Side-chain changes in a minibinder against a bacterial GCN5-related N-acetyltransferase

The binder covers a surface of a bacterial GCN5-related N-acetyltransferase where the target's N-terminal strand lies beside a helix from much later in its chain. The binder is a helical miniprotein of 93 residues that faces this surface with its first, fourth and fifth helices. All structures and outcomes described here are computed, so they are plausible predictions that no measurement has confirmed.

Target sequence: MNISIAATDDEIAACYPIMHQLRPHLTQSEFVPRIRRLMEMGYRLAALTDEGEVVAVAGFRFGENLAWGRFLYVDDLVTDANRRSRGYGSALLNWLKQHAAAAGCDQLHLDSGTWRKDAHRFYEREGMRLSSFHFVSAVRAE

Starting binder sequence: GMSLAELREALKTGALSSAEIARELVEALRRKKGFDPAVADKLEAFLARLGEDRRKDVLNSAIETALQQDDPAELSRAVDRLIAYNEAQERSQ

Modelled complex:
């Protein structure tokens, strides 16, 4: 297993089959340009490769706010549904924690949909705690 | 000496042992003008005492950290923090 940050268009494109499992509305043709736009705003894409194939991906950002100090926020965390129980999620989450520590972050944060019970159990098993509720409101006019 | 990109590839493919990659990484960091030599020594000693699997995990993080940080002073602090984090994890077993 190897974890690296995707830098080239080919490396980004290789993440699409895995990211698509979590974000099924993304098309292959829009993926690389969309990731490039997000990267301009600080998004980073980590890929876990095993036996020559991308098997897990994480999209993340660094931030700072008054409540949390400096943090790493995980926007996307996806392991290949066809290769579960191989420790890929744990390896990628541990790498994110190490990456955050190296960057001087105090905390790692993420949100998980209220319906994703298996994910919630995974995060708790990995030493994370539920700390707050996430509320959303639409603001886009017609 | 080997570049950081070559070290990442060697770690991925198993072309070199983790001990060889550790030596090459420490040497690459020592060659960076402005990188703190005390942090290089600290990393060398830390990696040397780890088992193979643990060393590979730390190397994967350290190489990516070095690839993402151009400022040698900031890189020195990042590597020092990475070492401290991993030492704290050992104490919590």
């Amino acid at each position: 297993m190897n974890i690296s940050i995707a830098a080239t268009d080919d490396e980004i494109a290789a993440c699409y089959p895995i990211m698509h499992q979590l974000r099924p509305h993304l098309t292959q043709s829009e993926f690389v340009p969309r990731i490039r736009r997000l990267m301009e705003m600080g998004y980073r894409l980590a890929a876990l490769t095993d036996e020559g194939e991308v098997v897990a991906v994480a999209g993340f950002r660094f931030g700072e706010n008054l409540a949390w100090g400096r943090f790493l926020y995980v926007d996307d965390l996806v392991t290949d549904a066809n290769r579960r129980s191989r420790g890929y999620g744990s390896a990628l989450l541990n790498w994110l924690k190490q990456h955050a520590a190296a960057a001087g972050c105090d905390q790692l944060h993420l949100d998980s949909g209220t319906w994703r019970k298996d994910a919630h159990r995974f995060y708790e098993r990995e030493g994370m705690r539920l700390s707050s509720f996430h509320f959303v409101s639409a603001v886009r006019a017609e | 000496g080997m570049s950081l990109a070559e070290l990442r590839e060697a770690l991925k493919t198993g072309a070199l042992s983790s001990a060889e990659i550790a030596r090459e990484l420490v040497e690459a960091l020592r060659r960076k003008k402005g990188f703190d030599p005390a942090v290089a020594d600290k990393l060398e000693a830390f990696l040397a005492r780890l088992g193979e699997d643990r060393r590979k995990d730390v190397l994967n993080s350290a190489i990516e950290t070095a690839l993402q940080q151009d400022d040698p002073a900031e890189l020195s602090r990042a590597v020092d923090r990475l070492i401290a984090y991993n030492e704290a994890q050992e104490r919590s077993q």

Each round applies one or more mutations to the reference, the best design so far, and compares the result with it. Mutations always refer to the binder, and residues of the target are labelled as such.

Round 1 introduces Q68Y in helix 4, and the modelled interface improves. The glutamine rests against target I5 alone, whereas the tyrosine also reaches target R44, F62 and H99. The broad aromatic ring probably covers this patch more fully, outweighing the loss of a hydrogen bond between binder N86 and target Q98. Q68Y is carried forward.

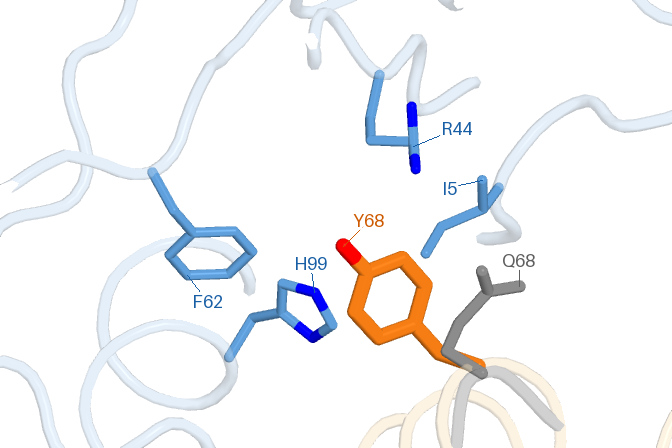
Q68Y with target I5, R44, F62 and H99, showing the old side chain in gray, the new one in orange and target residues in blue. In every panel, a dashed line is a polar contact in that particular model; the text follows the consensus of the predictions, so the two can differ.

Round 2 tries L11K in helix 1, and predicted binding is weaker. The leucine only grazes target N2, and the lysine variant cannot be placed reliably on the target, so the contacts offer no explanation. The reference is unchanged.

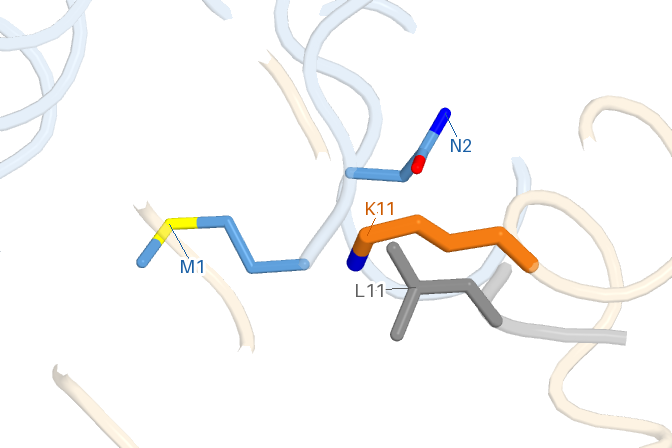
L11K with target M1 and N2.

In round 3, A78S in helix 5 scores about level with the reference. Serine keeps the alanine's contact with target A102 and adds a hydrogen bond to its backbone. A hydroxyl must give up water to make such a bond, which may cancel the benefit. The alanine stays.

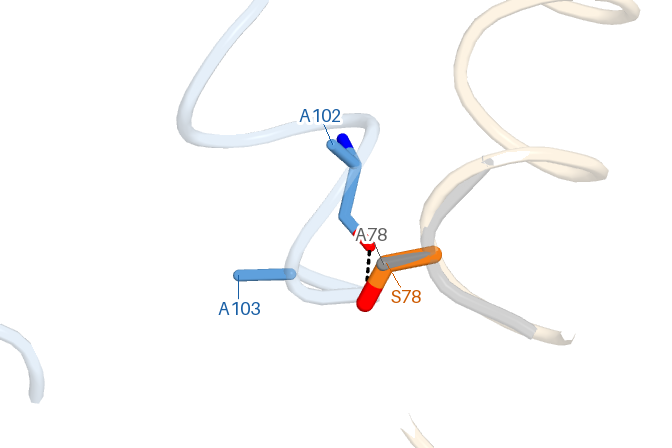
A78S beside target A102 and A103.

Round 4 combines R81L/N86S in helix 5 and is disfavored by the calculation. The arginine hydrogen-bonds to the backbone of target A102 and lies against target A102 and G104. Leucine has no side-chain donor and only skims this region, while binder position 86 makes marginal contact with target Q98 before and after. The lost arginine contacts are the more visible change, but this pair alone cannot establish the cause.

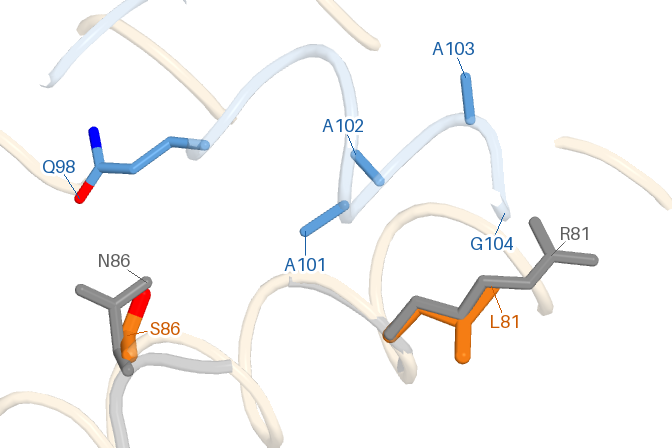
R81L/N86S with target Q98, A101, A102, A103 and G104.

Round 5 makes the single mutation R81Q, which scores far below the reference. The variant has no dependable bound arrangement to inspect. Arginine may suit this site because it is long and positive, and the end of the target helix exposes backbone carbonyls with partial negative charge. Glutamine is shorter and neutral.

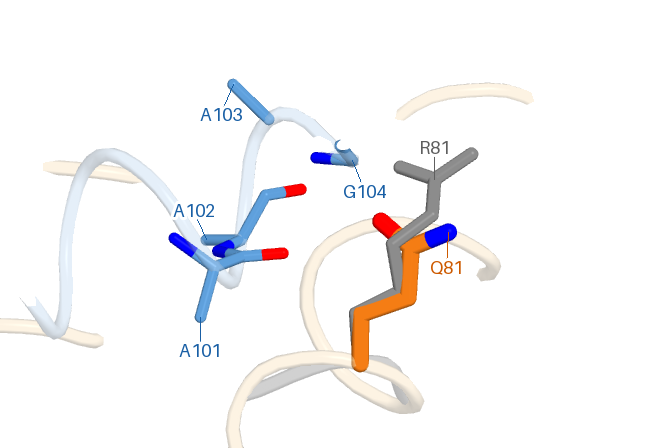
R81Q with target A101, A102, A103 and G104.

With Y85Q in round 6, predicted binding is much weaker. The tyrosine, on helix 5, lies across target K97, Q98 and A101, and without it the position of the binder becomes uncertain. The ring probably supplies a flat cover for the aliphatic parts of these residues that a flexible amide cannot match.

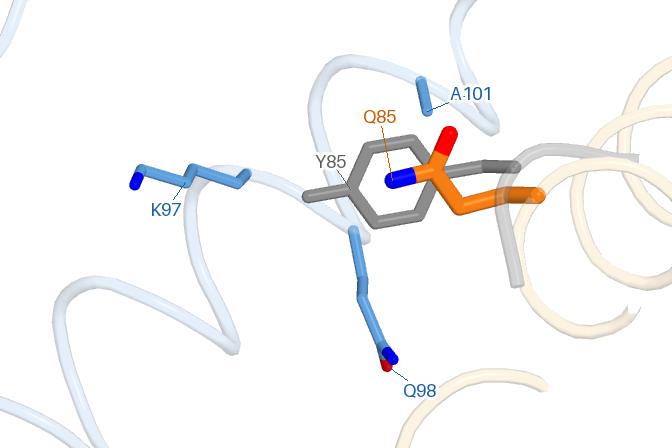
Y85Q with target K97, Q98 and A101.

Round 7 introduces D57N/Q69E, and the design is predicted to bind better. Binder position 57, in helix 4, only brushes target Q98 as either residue, and position 69, in a loop, has no persistent contact with the target. The pair moves a negative charge away from the target helix, but the contacts do not explain the gain, and neither mutation can be credited alone. Both enter the reference.

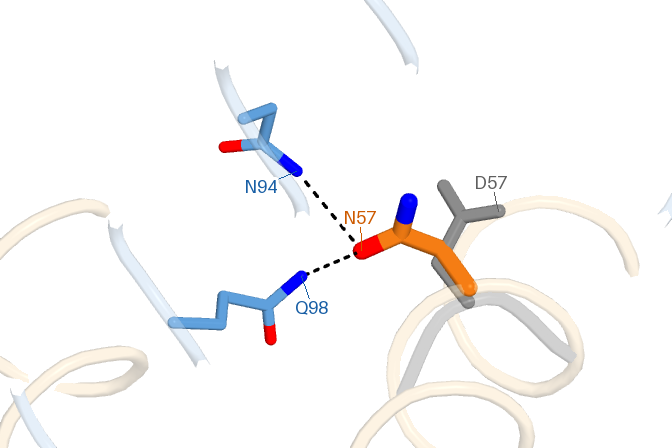
D57N with target N94 and Q98.

In round 8, K12I in helix 1 makes the modelled interface deteriorate. The lysine lies against target N2 and T49, while isoleucine retains only the contact with target N2. A shorter, branched and uncharged side chain seems less able to span this polar surface, and the lysine is kept.

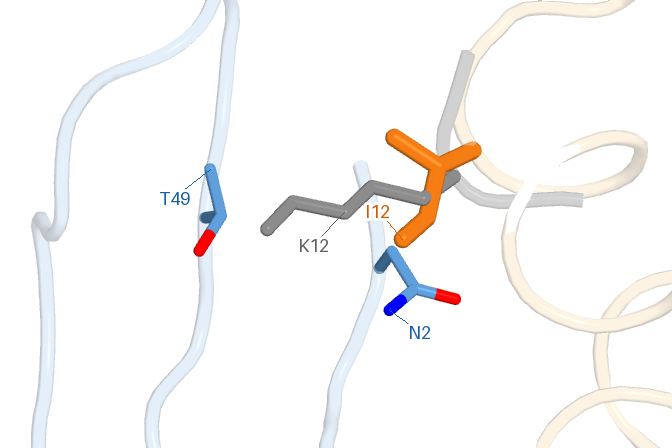
K12I with target N2 and T49.

Round 9 applies L11K to the current reference, and predicted binding is stronger. Where leucine hardly meets target N2, lysine hydrogen-bonds to it and to the backbone of target I3. Elsewhere, binder R8 and K12 gain salt bridges to target E11 and binder N60 settles against target N2, although binder S61 loses its hydrogen bond to target Q98. L11K is carried forward. Only D57N/Q69E separates this variant from the one disfavored in round 2, so the computed effect of a mutation can depend on the rest of the sequence.

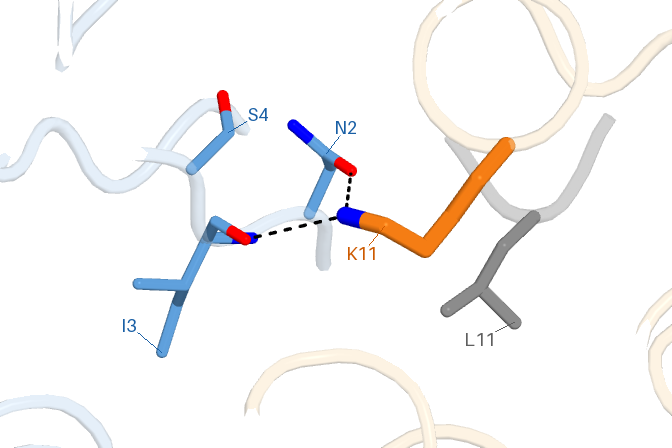
L11K with target N2, I3 and S4.

Round 10 tests K11I, and the modelled interface deteriorates sharply. Isoleucine cannot make the lysine's hydrogen bonds and retains only a faint contact with target N2. Binder N60 also loses its packing against target N2 and I3, which suggests that the lysine helps hold the strand against helix 4.

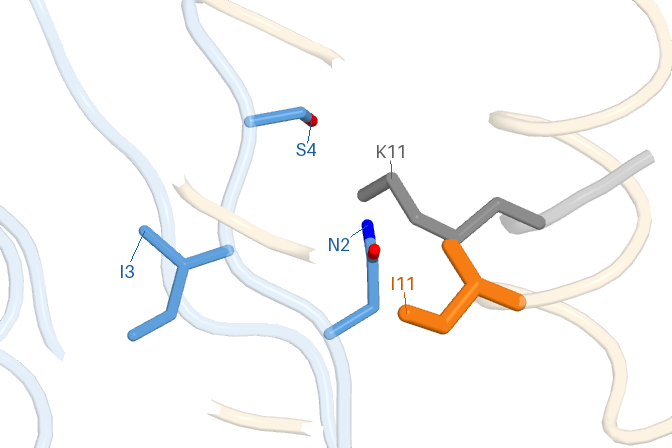
K11I with target N2, I3 and S4.

In round 11, N60Y in helix 4 is strongly disfavored by the calculation. The asparagine hydrogen-bonds to the backbone of target M1 and I3, and its own backbone bonds to target W95. Tyrosine lies against target M1, N2, I3 and W95, but of those bonds keeps only the one to M1. Wider packing apparently does not replace a small amide matched to the strand's backbone.

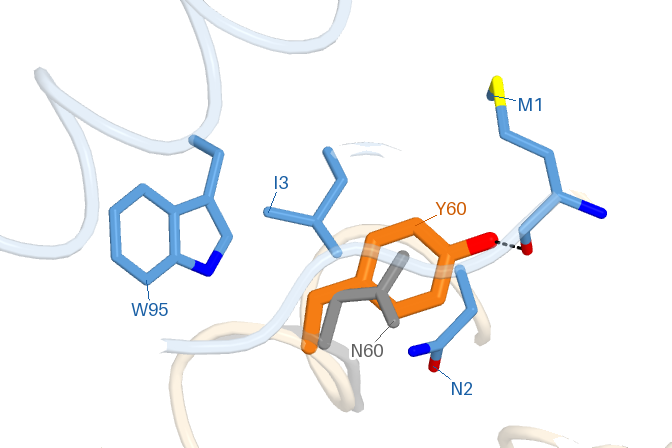
N60Y with target M1, N2, I3 and W95.

Round 12 tests N86S alone, and predicted binding is essentially unchanged. In this reference the asparagine hydrogen-bonds to target Q98, which serine scarcely reaches, so the bond appears dispensable. This points to R81L as the likelier cause in round 4, though the background differs. The reference keeps N86.

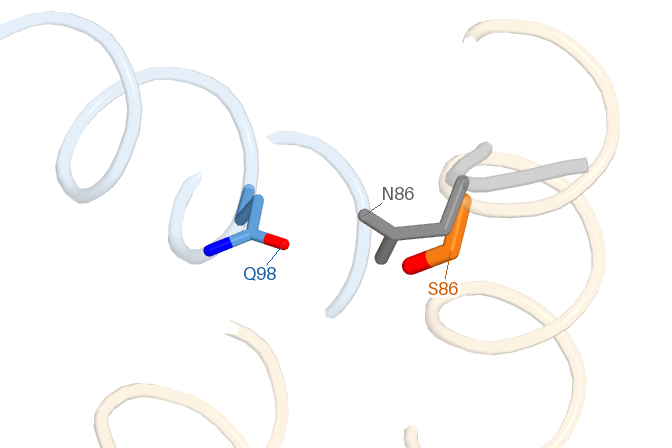
N86S beside target Q98.

Round 13 pairs L82H/Y85K, and the design is predicted to bind much worse. In the reference, the leucine rests on target Q98 and the tyrosine spans target K97, Q98 and A101. The variant finds no trustworthy placement. Making both residues more polar plausibly disrupts the packing between the helices, but their separate shares are unknown.

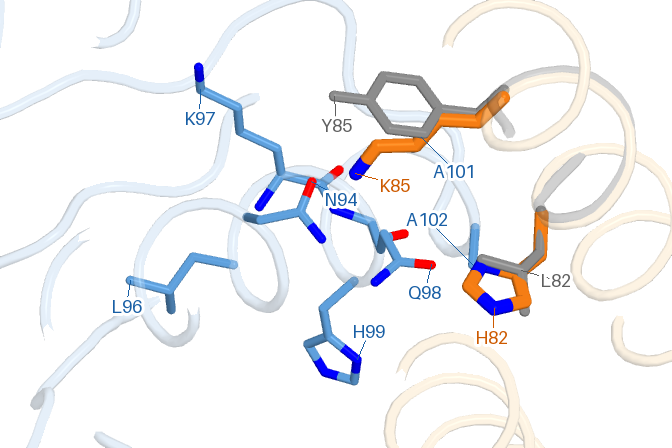
L82H/Y85K superimposed on the earlier design's pose, with target N94, L96, K97, Q98, H99, A101 and A102.

In round 14, Y68E/R81E scores far below the reference. It removes the ring that now rests on target F62 and the arginine that meets target A102 and G104, leaving the binding geometry unresolved. Glutamate would be expected to suit neither an aromatic surface nor the carbonyls at a helix end, so either mutation could contribute.

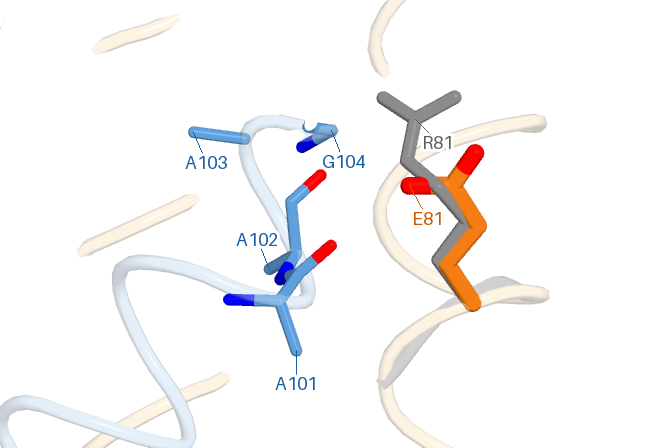
R81E superimposed on the earlier design's pose, with target A101, A102, A103 and G104.

Round 15 makes K11L/N86S, and predicted binding is far weaker. The mutated residues lose their hydrogen bonds to target N2, I3 and Q98. Binder K12 also loses its salt bridge to target E11, and binder N60 its contact with target N2 and its bond to target W95. New contacts from binder R8 and K12 to target S4 and T49, respectively, do not compensate. Since N86S alone is neutral on this reference, K11L is the probable cause.

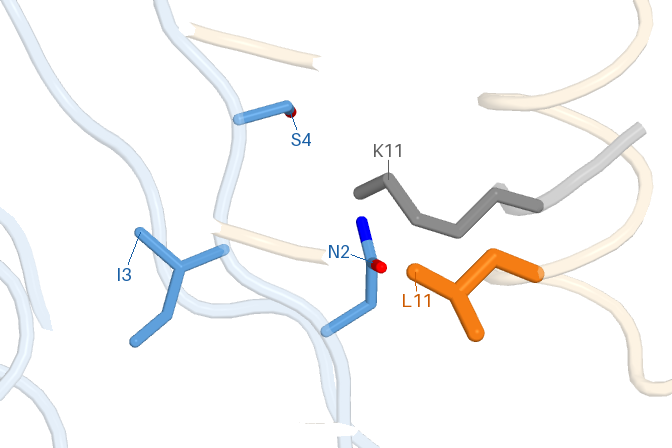
K11L with target N2, I3 and S4.

With N57T/R81Q in round 16, the modelled interface deteriorates greatly. Binder N57 by now hydrogen-bonds to target N94 and Q98, which threonine only just reaches. Glutamine at binder position 81 keeps the bond to the backbone of target A102 but loses contact with target G104, and binder N60 no longer packs against target N2. Round 5 suggests that R81Q could suffice for the decline, so the cost of N57T remains open.

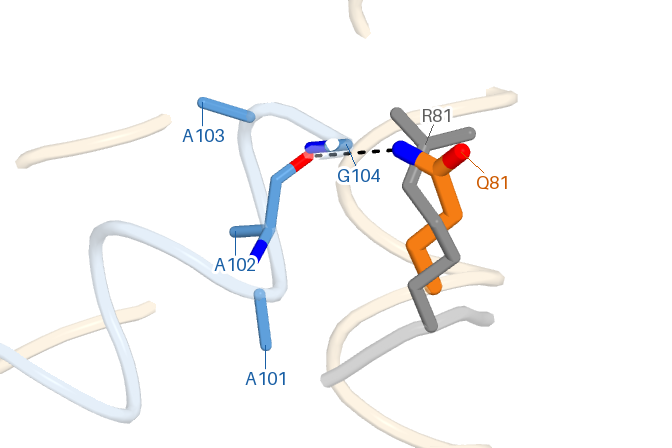
R81Q with target A101, A102, A103 and G104.

Round 17 introduces K12L/E64A, which scores below the reference. Leucine gives up the lysine's salt bridge to target E11 and its close contact with target N2. In helix 4, the glutamate lies along target S4, I5 and W95 and bonds to the backbone of I5, whereas alanine touches only W95. Binder K11 also loses its bond to target I3, while binder S61 regains one to target Q98. Both mutations thin the contacts around the strand, and neither is isolated.

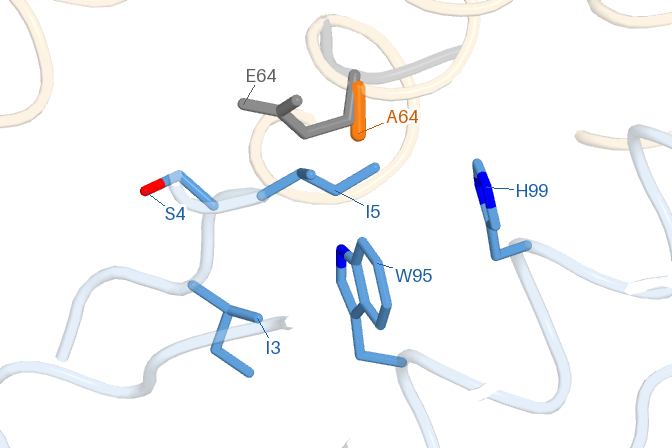
E64A with target I3, S4, I5, W95 and H99.

In round 18, the L82Q variant is predicted to bind worse. Glutamine exchanges the leucine's packing against target Q98 for a hydrogen bond, and binder K11 gains a bond to target S4. Nonpolar contact seems to be worth more here, perhaps because an amide is costly to withdraw from water.

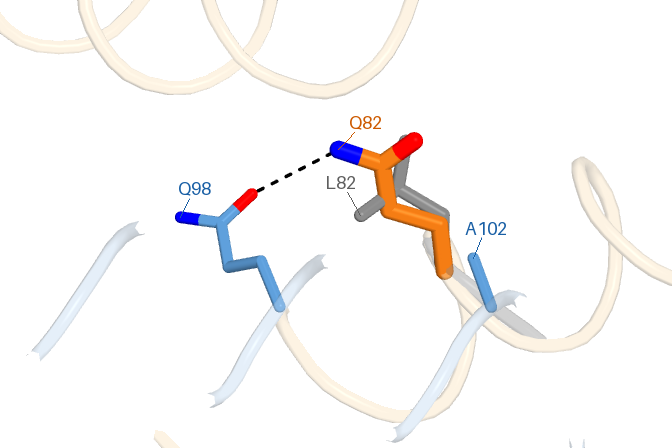
L82Q with target Q98 and A102.

Round 19 places S61E in helix 4, and the calculation strongly disfavors it. Serine simply sits against target Q98. Glutamate keeps that contact, meets target H99 and hydrogen-bonds to target W95 and H99, while binder R8 gains a bond to target S4. These added contacts do not explain the result, though burying a larger, charged group may cost more than they return.

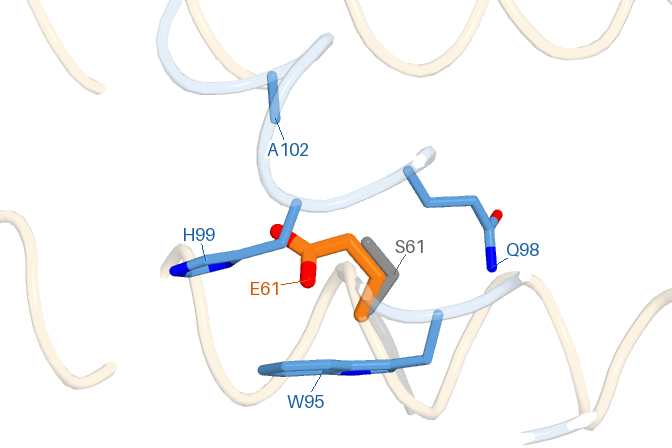
S61E with target W95, Q98, H99 and A102.

The best design overall is the reference established in round 9, which carries L11K/D57N/Q68Y/Q69E. It scores far above the starting design, and its interface is predicted with confidence.

Final binder sequence: GMSLAELREAKKTGALSSAEIARELVEALRRKKGFDPAVADKLEAFLARLGEDRRKNVLNSAIETALYEDDPAELSRAVDRLIAYNEAQERSQ

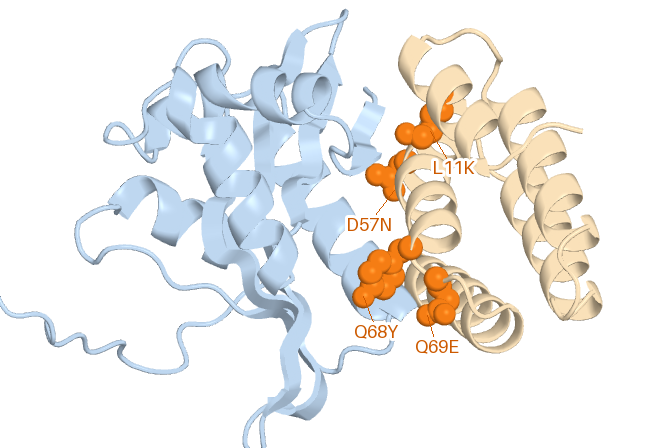
The final complex, with the target in pale blue, the binder in pale orange and side chains that differ from the start as orange spheres.

Along the target's N-terminal strand, the predictions favor polar side chains that can bond to exposed backbone. In the final background this means a long donor, lysine, at binder position 11 and a compact amide at position 60. Binder E64 and R8 engage the backbone of target I5, and binder R8 and K12 pair with target E11, although R8 and E64 are never tested individually. Nonpolar replacements for K11 or K12 and an aromatic ring at position 60 are disfavored.

Around the target helix, the predictions mainly favor packing: tyrosine at binder position 68 against target F62, leucine at 82 against target Q98, and tyrosine at 85 across target K97, Q98 and A101. Arginine is preferred at binder position 81, where that helix ends, and a small serine over glutamate at 61. Binder N57 bonds to target N94 and Q98, but its benefit is seen only together with E69, while positions 78 and 86 tolerate serine. The changes to avoid are shortening the arginine, replacing the packing residues with polar ones and crowding position 61 with a charge, since an added hydrogen bond does not by itself strengthen predicted binding.